# Mutating a minibinder against a DUF3502 protein

The target is a DUF3502 domain-containing protein from Lachnospiraceae.

Target sequence: MINMPPPVDTLVPGLAFEGEDAKIVTEGTLTIGGYVSQAQVQFIDGNLDIEKDWDAYIQKLKDMGVEEYIAAYQRGYDAYMAAAEAAGN

Starting binder: SVTLEDLSKYMKKRFSRVVKIAKKIRKEKDPKIREELKRELKAETSPKFSNFVLELLERSHKS

The predicted pose of the binder on its target:
């Protein structure tokens, strides 16, 4: 079961982000997460239609920097996995 | 690595199922069937997200 519909519903506890990535993730969690929650309410209550409005929803996420957010999160995950692998060798 | 396009396709498919179940719950008047639909919703997504959806639906009934 995947719990990704809310962007910040807890993905990988204990991740640490460094430098600019920490800023990107912290700020993105608040701004992008808030928008996603608002949009999901609108889809659930029928004010937005999945088939008609999904592309615009994704474009808005891009405008808010979601691609940079995903990349920063992926870098933190990759670094965590690399550190765990080295420690457990 | 995960692209937004891959994530979008996956999220759209999963979220579309959630929205369809929520629409059924909203329209269903039989409490027994409504509870079955709530169980179906919980099987489609995480406990946190299913609770979020159910709280939205309950607020429309209470307020």
């Amino acid at each position: 079961m995947i719990n990704m519909p809310p962007p910040v519903d807890t993905l990988v506890p204990g991740l640490a982000f460094e430098g600019e990535d920490a800023k990107i993730v912290t700020e993105g969690t608040l701004t992008i997460g808030g928008y996603v929650s608002q949009a999901q309410v609108q889809f659930i209550d029928g004010n937005l239609d999945i088939e008609k409005d999904w592309d615009a929803y994704i474009q808005k996420l891009k405008d808010m920097g979601v691609e940079e957010y995903i990349a920063a999160y992926q870098r933190g995950y990759d670094a965590y996995m690399a550190a765990a692998e080295a420690a457990g060798n | 690595s995960v692209t937004l396009e891959d994530l979008s396709k996956y999220m759209k498919k999963r979220f579309s199922r959630v929205v369809k179940i929520a629409k059924k719950i909203r329209k269903e008047k039989d409490p027994k069937i409504r509870e079955e639909l709530k169980r179906e919703l919980k099987a489609e997504t995480s406990p946190k997200f299913s609770n979020f959806v159910l709280e939205l639906l309950e607020r429309s009934h209470k307020s």

Every structure and every effect on binding described here is a computer prediction, not a measurement.

## S16L and F49M

In the starting binder, S16 on helix 1 grazes target I50, and F49 on helix 3 rests against target P5 and Q40. Do S16L and F49M together hurt or help binding?

They are predicted to hurt, so the starting design remains the running best. L16 settles against target I50, while M49 trades target Q40 for P6, and binder F15 loses target W54. Those losses may outweigh the added packing.

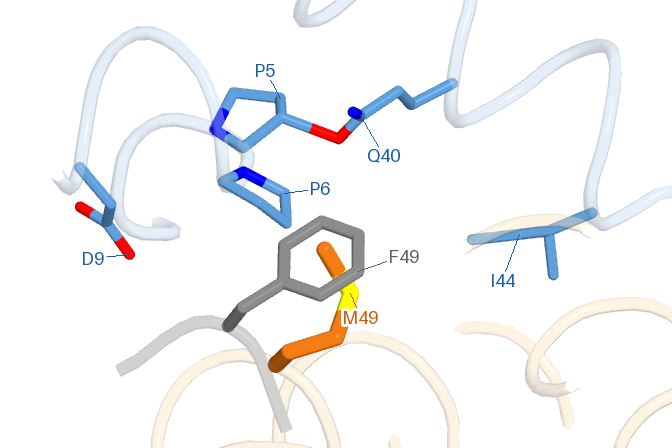
F49M is shown with the old side chain in gray, the new one in orange, and target P5, P6, D9, Q40 and I44 in blue. Each close-up shows one of several predicted models, with close polar atoms joined by dashes; the discussion ignores those that don't recur across predictions.

## L4Q and L7K

On binder helix 1, L4 nestles among target I58, K62, V66, E67 and I70, while L7 brushes target I70. How does the mutant with L4Q and L7K bind compared with the running best?

It is predicted to bind more weakly and is dropped. Neither new side chain holds a steady contact, and the binder shifts. This largely nonpolar patch probably offers little compensation for stripping water from an amide or a charged amine.

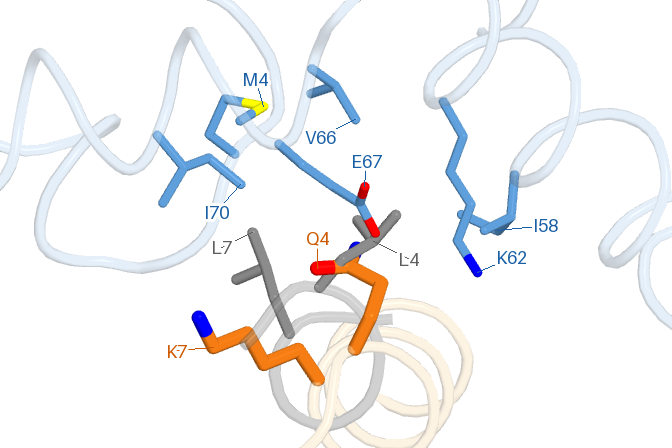
L4Q and L7K are shown with target I58, K62, V66, E67 and I70.

## A22V and F49V

Binder A22, on helix 1, just reaches target I44, and binder F49 meets target P5 and Q40. What do A22V and F49V do to affinity?

They reduce predicted affinity and are not kept. In a shifted pose, binder V22 and V18 meet target I44, but V49 has no steady partner. Binder F15 loses target I44 and I50. Valine may be too short to replace the ring at 49, though either mutation could cause the shift.

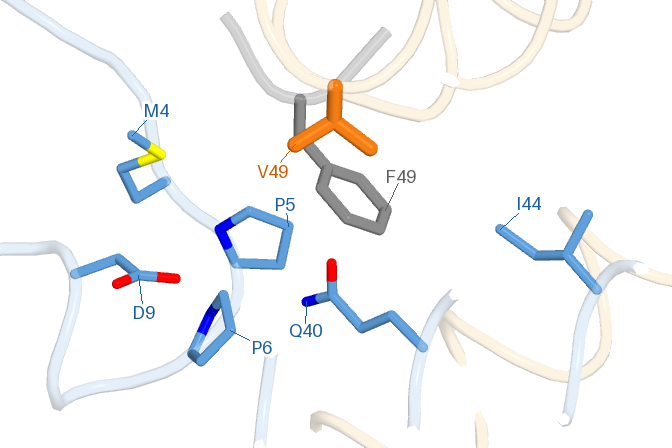
F49V is shown with target P5, P6, D9, Q40 and I44.

## L4F and F15V

Binder L4 occupies the patch around target I58 and V66. Farther along helix 1, F15 touches target Q40, F43, I44, I50 and W54. How do L4F and F15V alter the interaction?

The modelled interaction is enhanced, and this mutant becomes the running best. F4 adds target L61, while the smaller V15 retains target F43, I50 and W54. The binder moves, bringing its L7 onto target I70 and its V2 backbone into a hydrogen bond with target Q74. Binder helix 3 now lies along target Y69, Y73 and Y77. This new seating may explain the gain, but this comparison cannot divide the credit between the mutations.

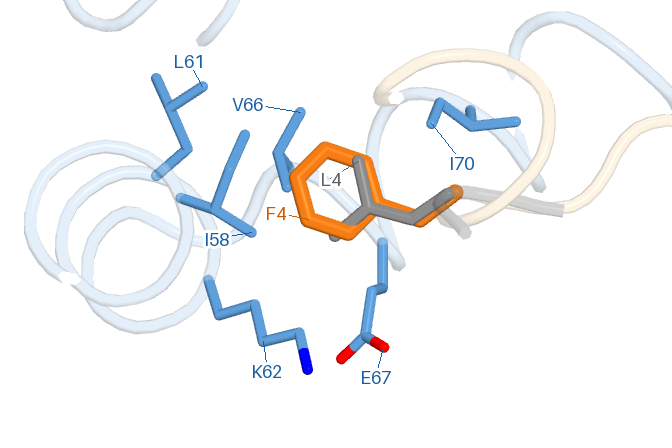
L4F is shown among target I58, L61, K62, V66, E67 and I70.

## M11R and S50Y

Binder M11, on helix 1, lies against target W54 and Y57, and S50, on helix 3, touches target Y73. Would swapping in M11R and S50Y be an upgrade?

No, it is a predicted downgrade, and the running best stands. R11 touches target M4 and W54 but not Y57, and Y50 finds no lasting contact. The binder shifts and loses its hydrogen bond to target Q74. A charge may be awkward where methionine fits against the rings, or tyrosine may be too bulky at 50.

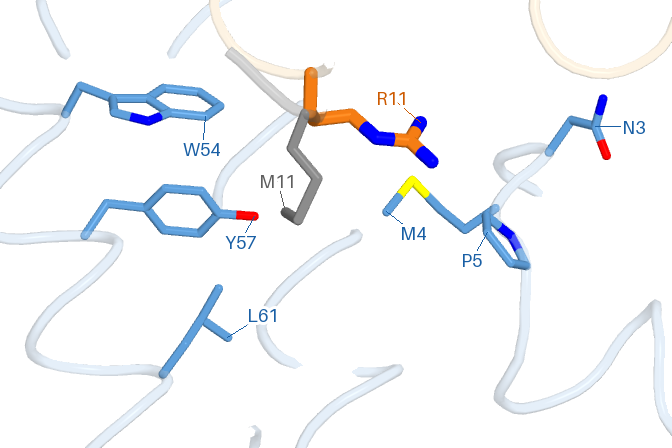
M11R is shown with target M4, W54, Y57 and L61.

## L7F and M11V

On binder helix 1, L7 leans on target I70, and M11 on target W54 and Y57. Do L7F and M11V improve or worsen binding?

Neither: the prediction looks neutral, and the pair is not carried forward. F7 reaches target L61 and V66 as well as I70, but binder F4 gives up target L61 and I70. The shorter V11 keeps only target W54. The new ring seems largely to take over surface that its neighbour already covers.

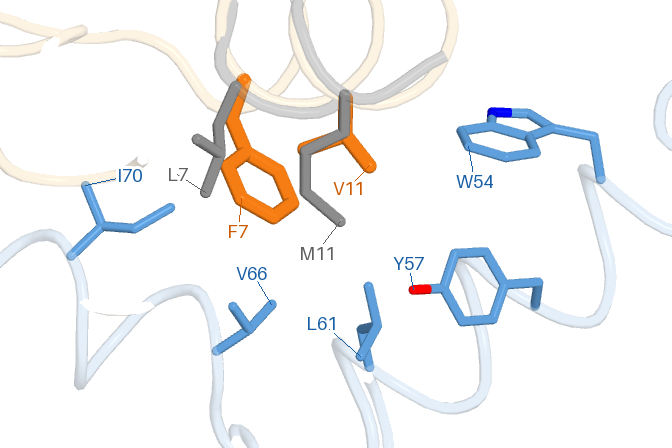
L7F and M11V are shown with target W54, Y57, L61, V66 and I70.

## F49W and V53I

On helix 3 of the running best, F49 sits among target I32, V36, V66 and Y69, and V53 touches target Y73. Do F49W and V53I hurt or help?

They hurt predicted binding and are set aside. W49 keeps only target V36, I53 has no steady contact, and the displaced binder loses its hydrogen bond to target Q74. Tryptophan may be too large for the space that holds phenylalanine, although its effect is not isolated.

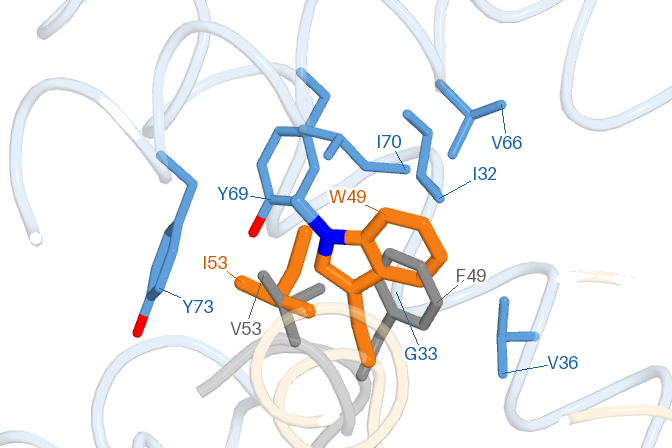
F49W and V53I are shown with target I32, V36, V66, Y69 and Y73.

## K12I and S50T

Binder K12, on helix 1, lies across target I50 and W54, while binder S50 meets target Y73. How does the mutant with K12I and S50T compare with the running best?

It is predicted to bind far more weakly and is discarded. No reliable arrangement of the complex emerges, so contacts cannot explain the result. Both new residues branch close to the backbone, which can be unfavorable in a helix, but that explanation is speculative.

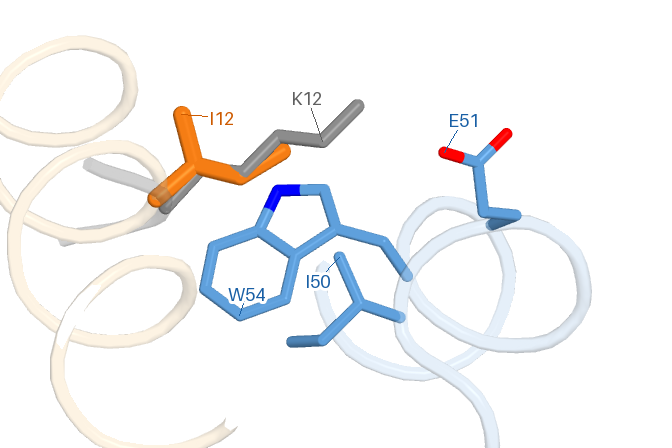
K12I is shown with target I50, E51 and W54.

## L7S and K48A

Binder L7 rests on target I70, whereas K48, in a binder loop, has no regular partner on the target. What do L7S and K48A do to affinity?

They sharply reduce predicted affinity, and neither is kept. S7 only skims target P6, and A48 stays unengaged. The binder shifts, losing the hydrogen bond to target Q74, the contact of M11 with target Y57 and that of V15 with target F43. Removing a nonpolar support at 7 is a plausible cause, though K48A could act indirectly.

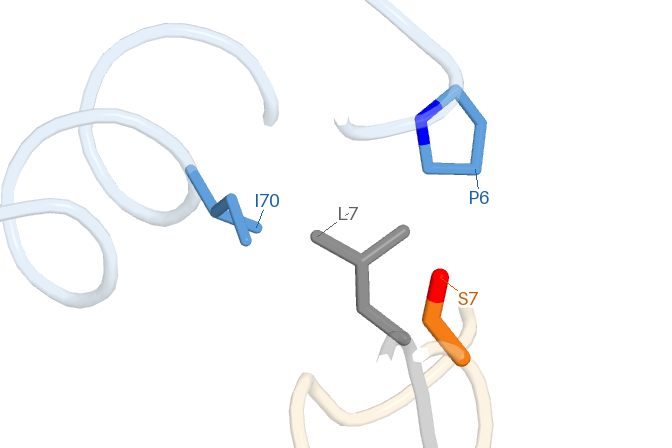
L7S is shown with target P6 and I70.

## V2I and V19I

V2, in the binder's opening loop, touches target I70 and hydrogen-bonds through its backbone to target Q74. V19, on helix 1, touches target F43. How do V2I and V19I alter the interaction?

The computed interaction is diminished, so both valines stay. I2 preserves the old contacts, and I19 reaches target I44 and I50 as well as F43. The contacts do not explain the decline, a reminder that touching more residues need not mean fitting better.

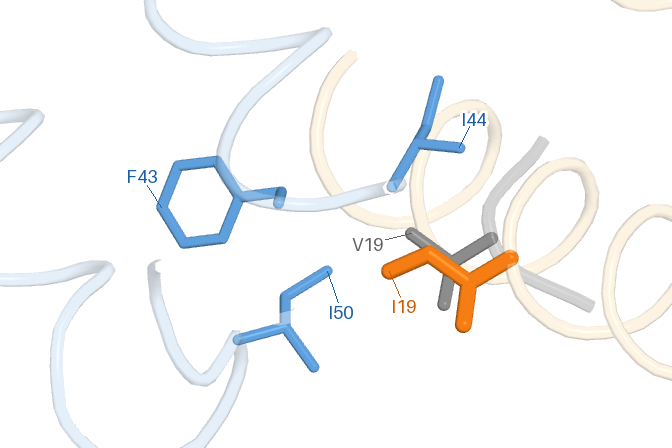
V19I is shown with target F43, I44 and I50.

## S16P and E58V

Binder S16, on helix 1, makes glancing contact with target I50, and E58, on helix 3, lies against target Y77. Do S16P and E58V improve or worsen binding?

Neither, according to the prediction, so the running best is unchanged. P16 sits more fully on target I50, V58 keeps target Y77, and binder T45 gains a backbone hydrogen bond to target Q40. Proline's tendency to strain a helix might offset these gains.

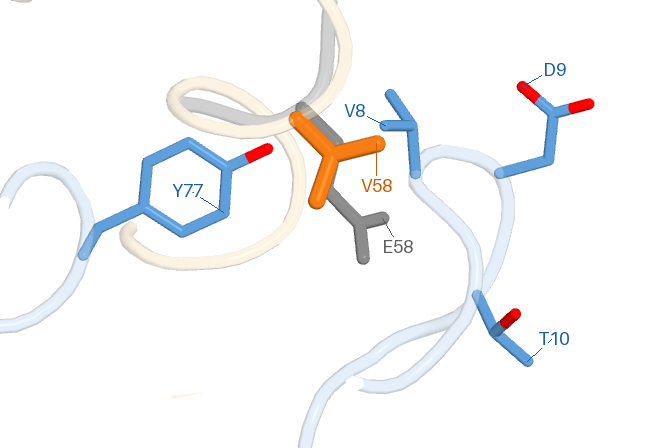
E58V is shown with target V8, D9, T10 and Y77.

## L57I

Binder L57, on helix 3, fits against target Y73, Q74 and Y77. Would swapping in L57I be an upgrade?

No, it is a predicted downgrade, and leucine stays. I57 holds no steady contact, and the binder moves, losing its hydrogen bond to target Q74. Binder L7 and M11 also leave target I70 and Y57, respectively. Leucine and isoleucine are equal in size, so this lone mutation points to shape: branching nearer the backbone probably fits poorly beside the target's tyrosines.

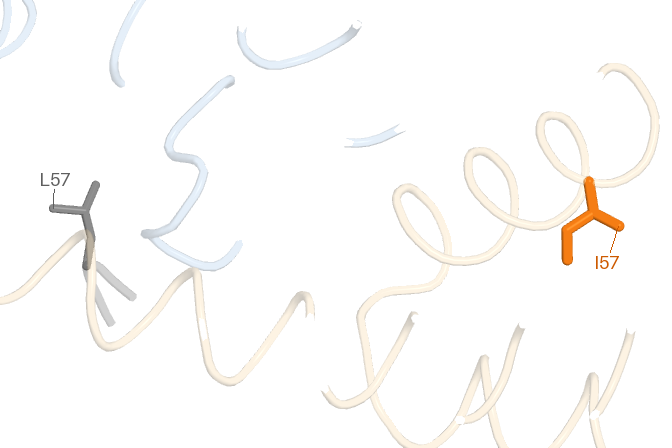
L57I is shown with the old binder laid onto the new pose and no target residue near enough to draw.

## K12Y

Binder K12 stretches from helix 1 over target I50 and W54. Does K12Y hurt or help binding?

It is predicted to do neither, and lysine is retained. Y12 touches the same target residues, while binder S50 loses target Y73. An aromatic ring and lysine's hydrocarbon stem apparently cover this surface about equally well, suggesting that the positive charge is dispensable in this pose.

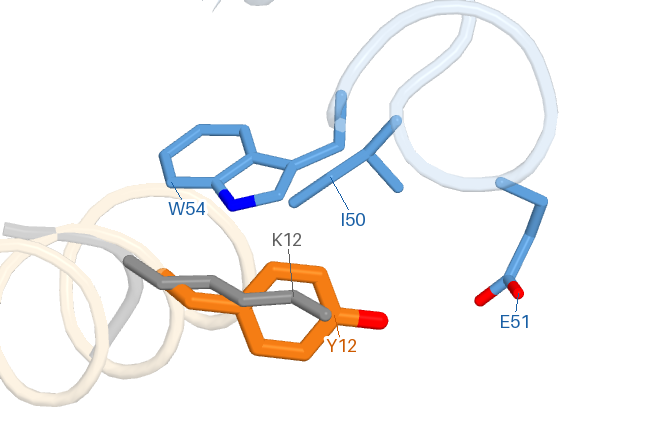
K12Y is shown with target I50, E51 and W54.

## F4L

Binder F4 contacts target I58, L61, K62, V66, E67 and I70. How does the F4L mutant, which restores the starting residue, bind compared with the running best?

It is predicted to bind far more tightly and becomes the running best. L4 gives up target L61 and I70, but binder S8 gains target I58, F49 gains target G33, and V53 gains target Y69. The smaller side chain may let both helices settle more snugly.

This design differs from the start only by F15V. The earlier gain from L4F and F15V can therefore be credited to the valine, with the ring at 4 working against it.

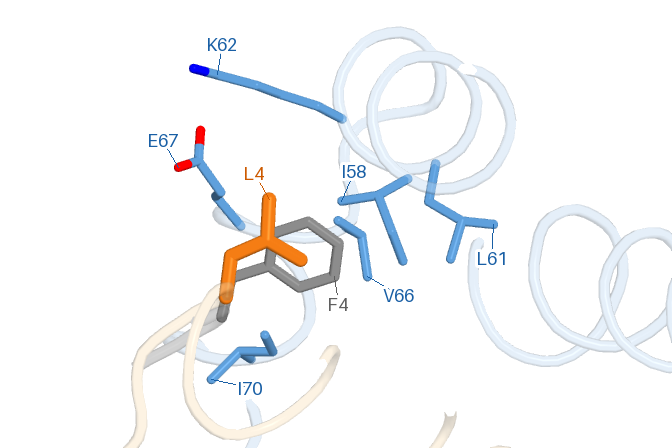
F4L is shown among target I58, L61, K62, V66, E67 and I70.

## A22R

Binder A22, on helix 1, lies just within reach of target I44. What does A22R do to affinity?

It leaves predicted affinity about the same and is not adopted. R22 runs along target I44 and forms a salt bridge with target D45. However, binder R26 loses its hydrogen bond to the backbone of target I44, and binder V19 loses target F43. The gains and losses may cancel, and salt bridges exposed to water often contribute little.

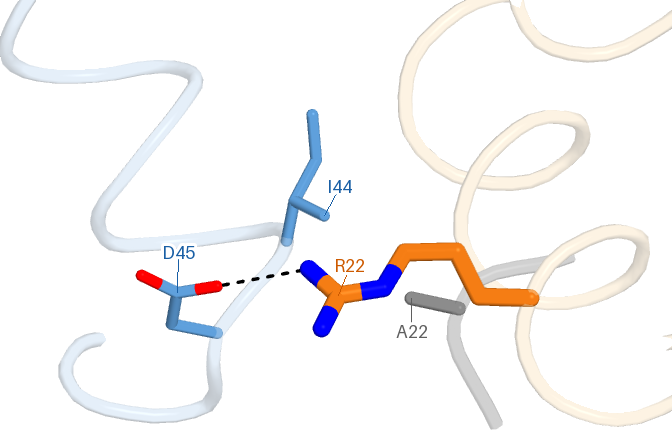
A22R is shown with target I44 and D45.

## S50P and N51A

Near the beginning of binder helix 3, S50 touches target Y73, while N51 has no steady contact. How do S50P and N51A alter the interaction?

The predicted interaction is enhanced, making this mutant the running best. P50 meets target T29, A51 remains unengaged, and binder L54 gains target Y73. Proline is often well tolerated in a helix's first turn, and alanine favors helices, so the pair may steady this segment. Neither mutation is tested alone.

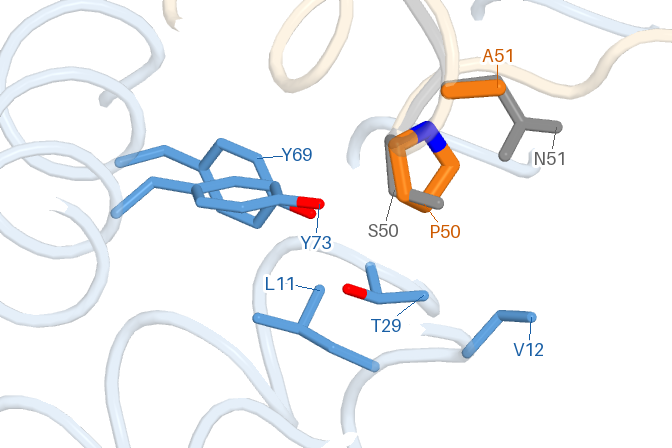
S50P and N51A are shown with target L11, V12, T29, Y69 and Y73.

## V53I and E58T

On binder helix 3, V53 lies against target Y69 and Y73, and E58 against target Y77. Do V53I and E58T improve or worsen binding?

Neither: the computed effect is about neutral, and the running best holds. I53 keeps both tyrosines, while T58 only brushes target Y77. Binder P50 gains target Y73, and binder L4 loses target V66. Isoleucine seems tolerable at 53, hinting that F49W drives the loss in its earlier pairing with V53I, though the surrounding sequence differs.

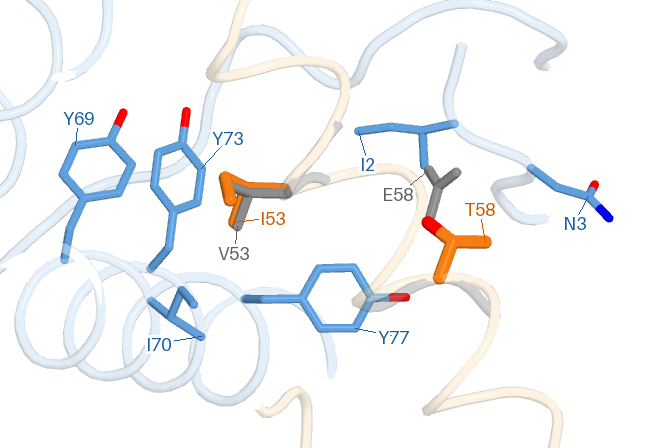
V53I and E58T are shown with target Y69, I70, Y73 and Y77.

## The final design and what the target wants

The best design overall carries F15V, S50P and N51A, and is predicted to bind far better than the start, with a confidently modelled interface.

Final binder: SVTLEDLSKYMKKRVSRVVKIAKKIRKEKDPKIREELKRELKAETSPKFPAFVLELLERSHKS

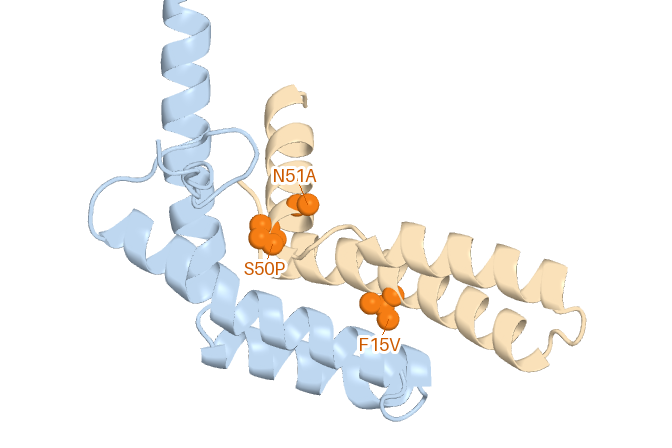
The whole final complex is shown with the target in pale blue, the binder in pale orange and the side chains that differ from the start as orange spheres.

The predictions favor a mostly nonpolar interface carried by binder helices 1 and 3. On helix 1, they prefer leucine to phenylalanine at 4, beside target I58 and V66, and valine to phenylalanine at 15, beside target F43, I50 and W54. Nonpolar side chains seem to suit 7 and 11, against target I70 and W54 respectively, while 12 accepts lysine or tyrosine. The backbone hydrogen bond from binder V2 to target Q74 accompanies the favored pose.

On helix 3, the predictions favor phenylalanine at 49 among target I32, V36, V66 and Y69, followed by the pair P50 and A51. Valine or isoleucine at 53, L54 and specifically leucine at 57 cover target Y69, Y73 and Y77.

The predictions argue directly against L4F and L57I. With less certainty, because these mutations come in pairs, they also discourage polar or charged residues at binder positions 4, 7 and 11, replacements for F49, and the combination of K12I with S50T. Extra bulk or an added salt bridge brings no dependable predicted gain; the favored side chains appear to be those whose shapes let both helices sit against the target together.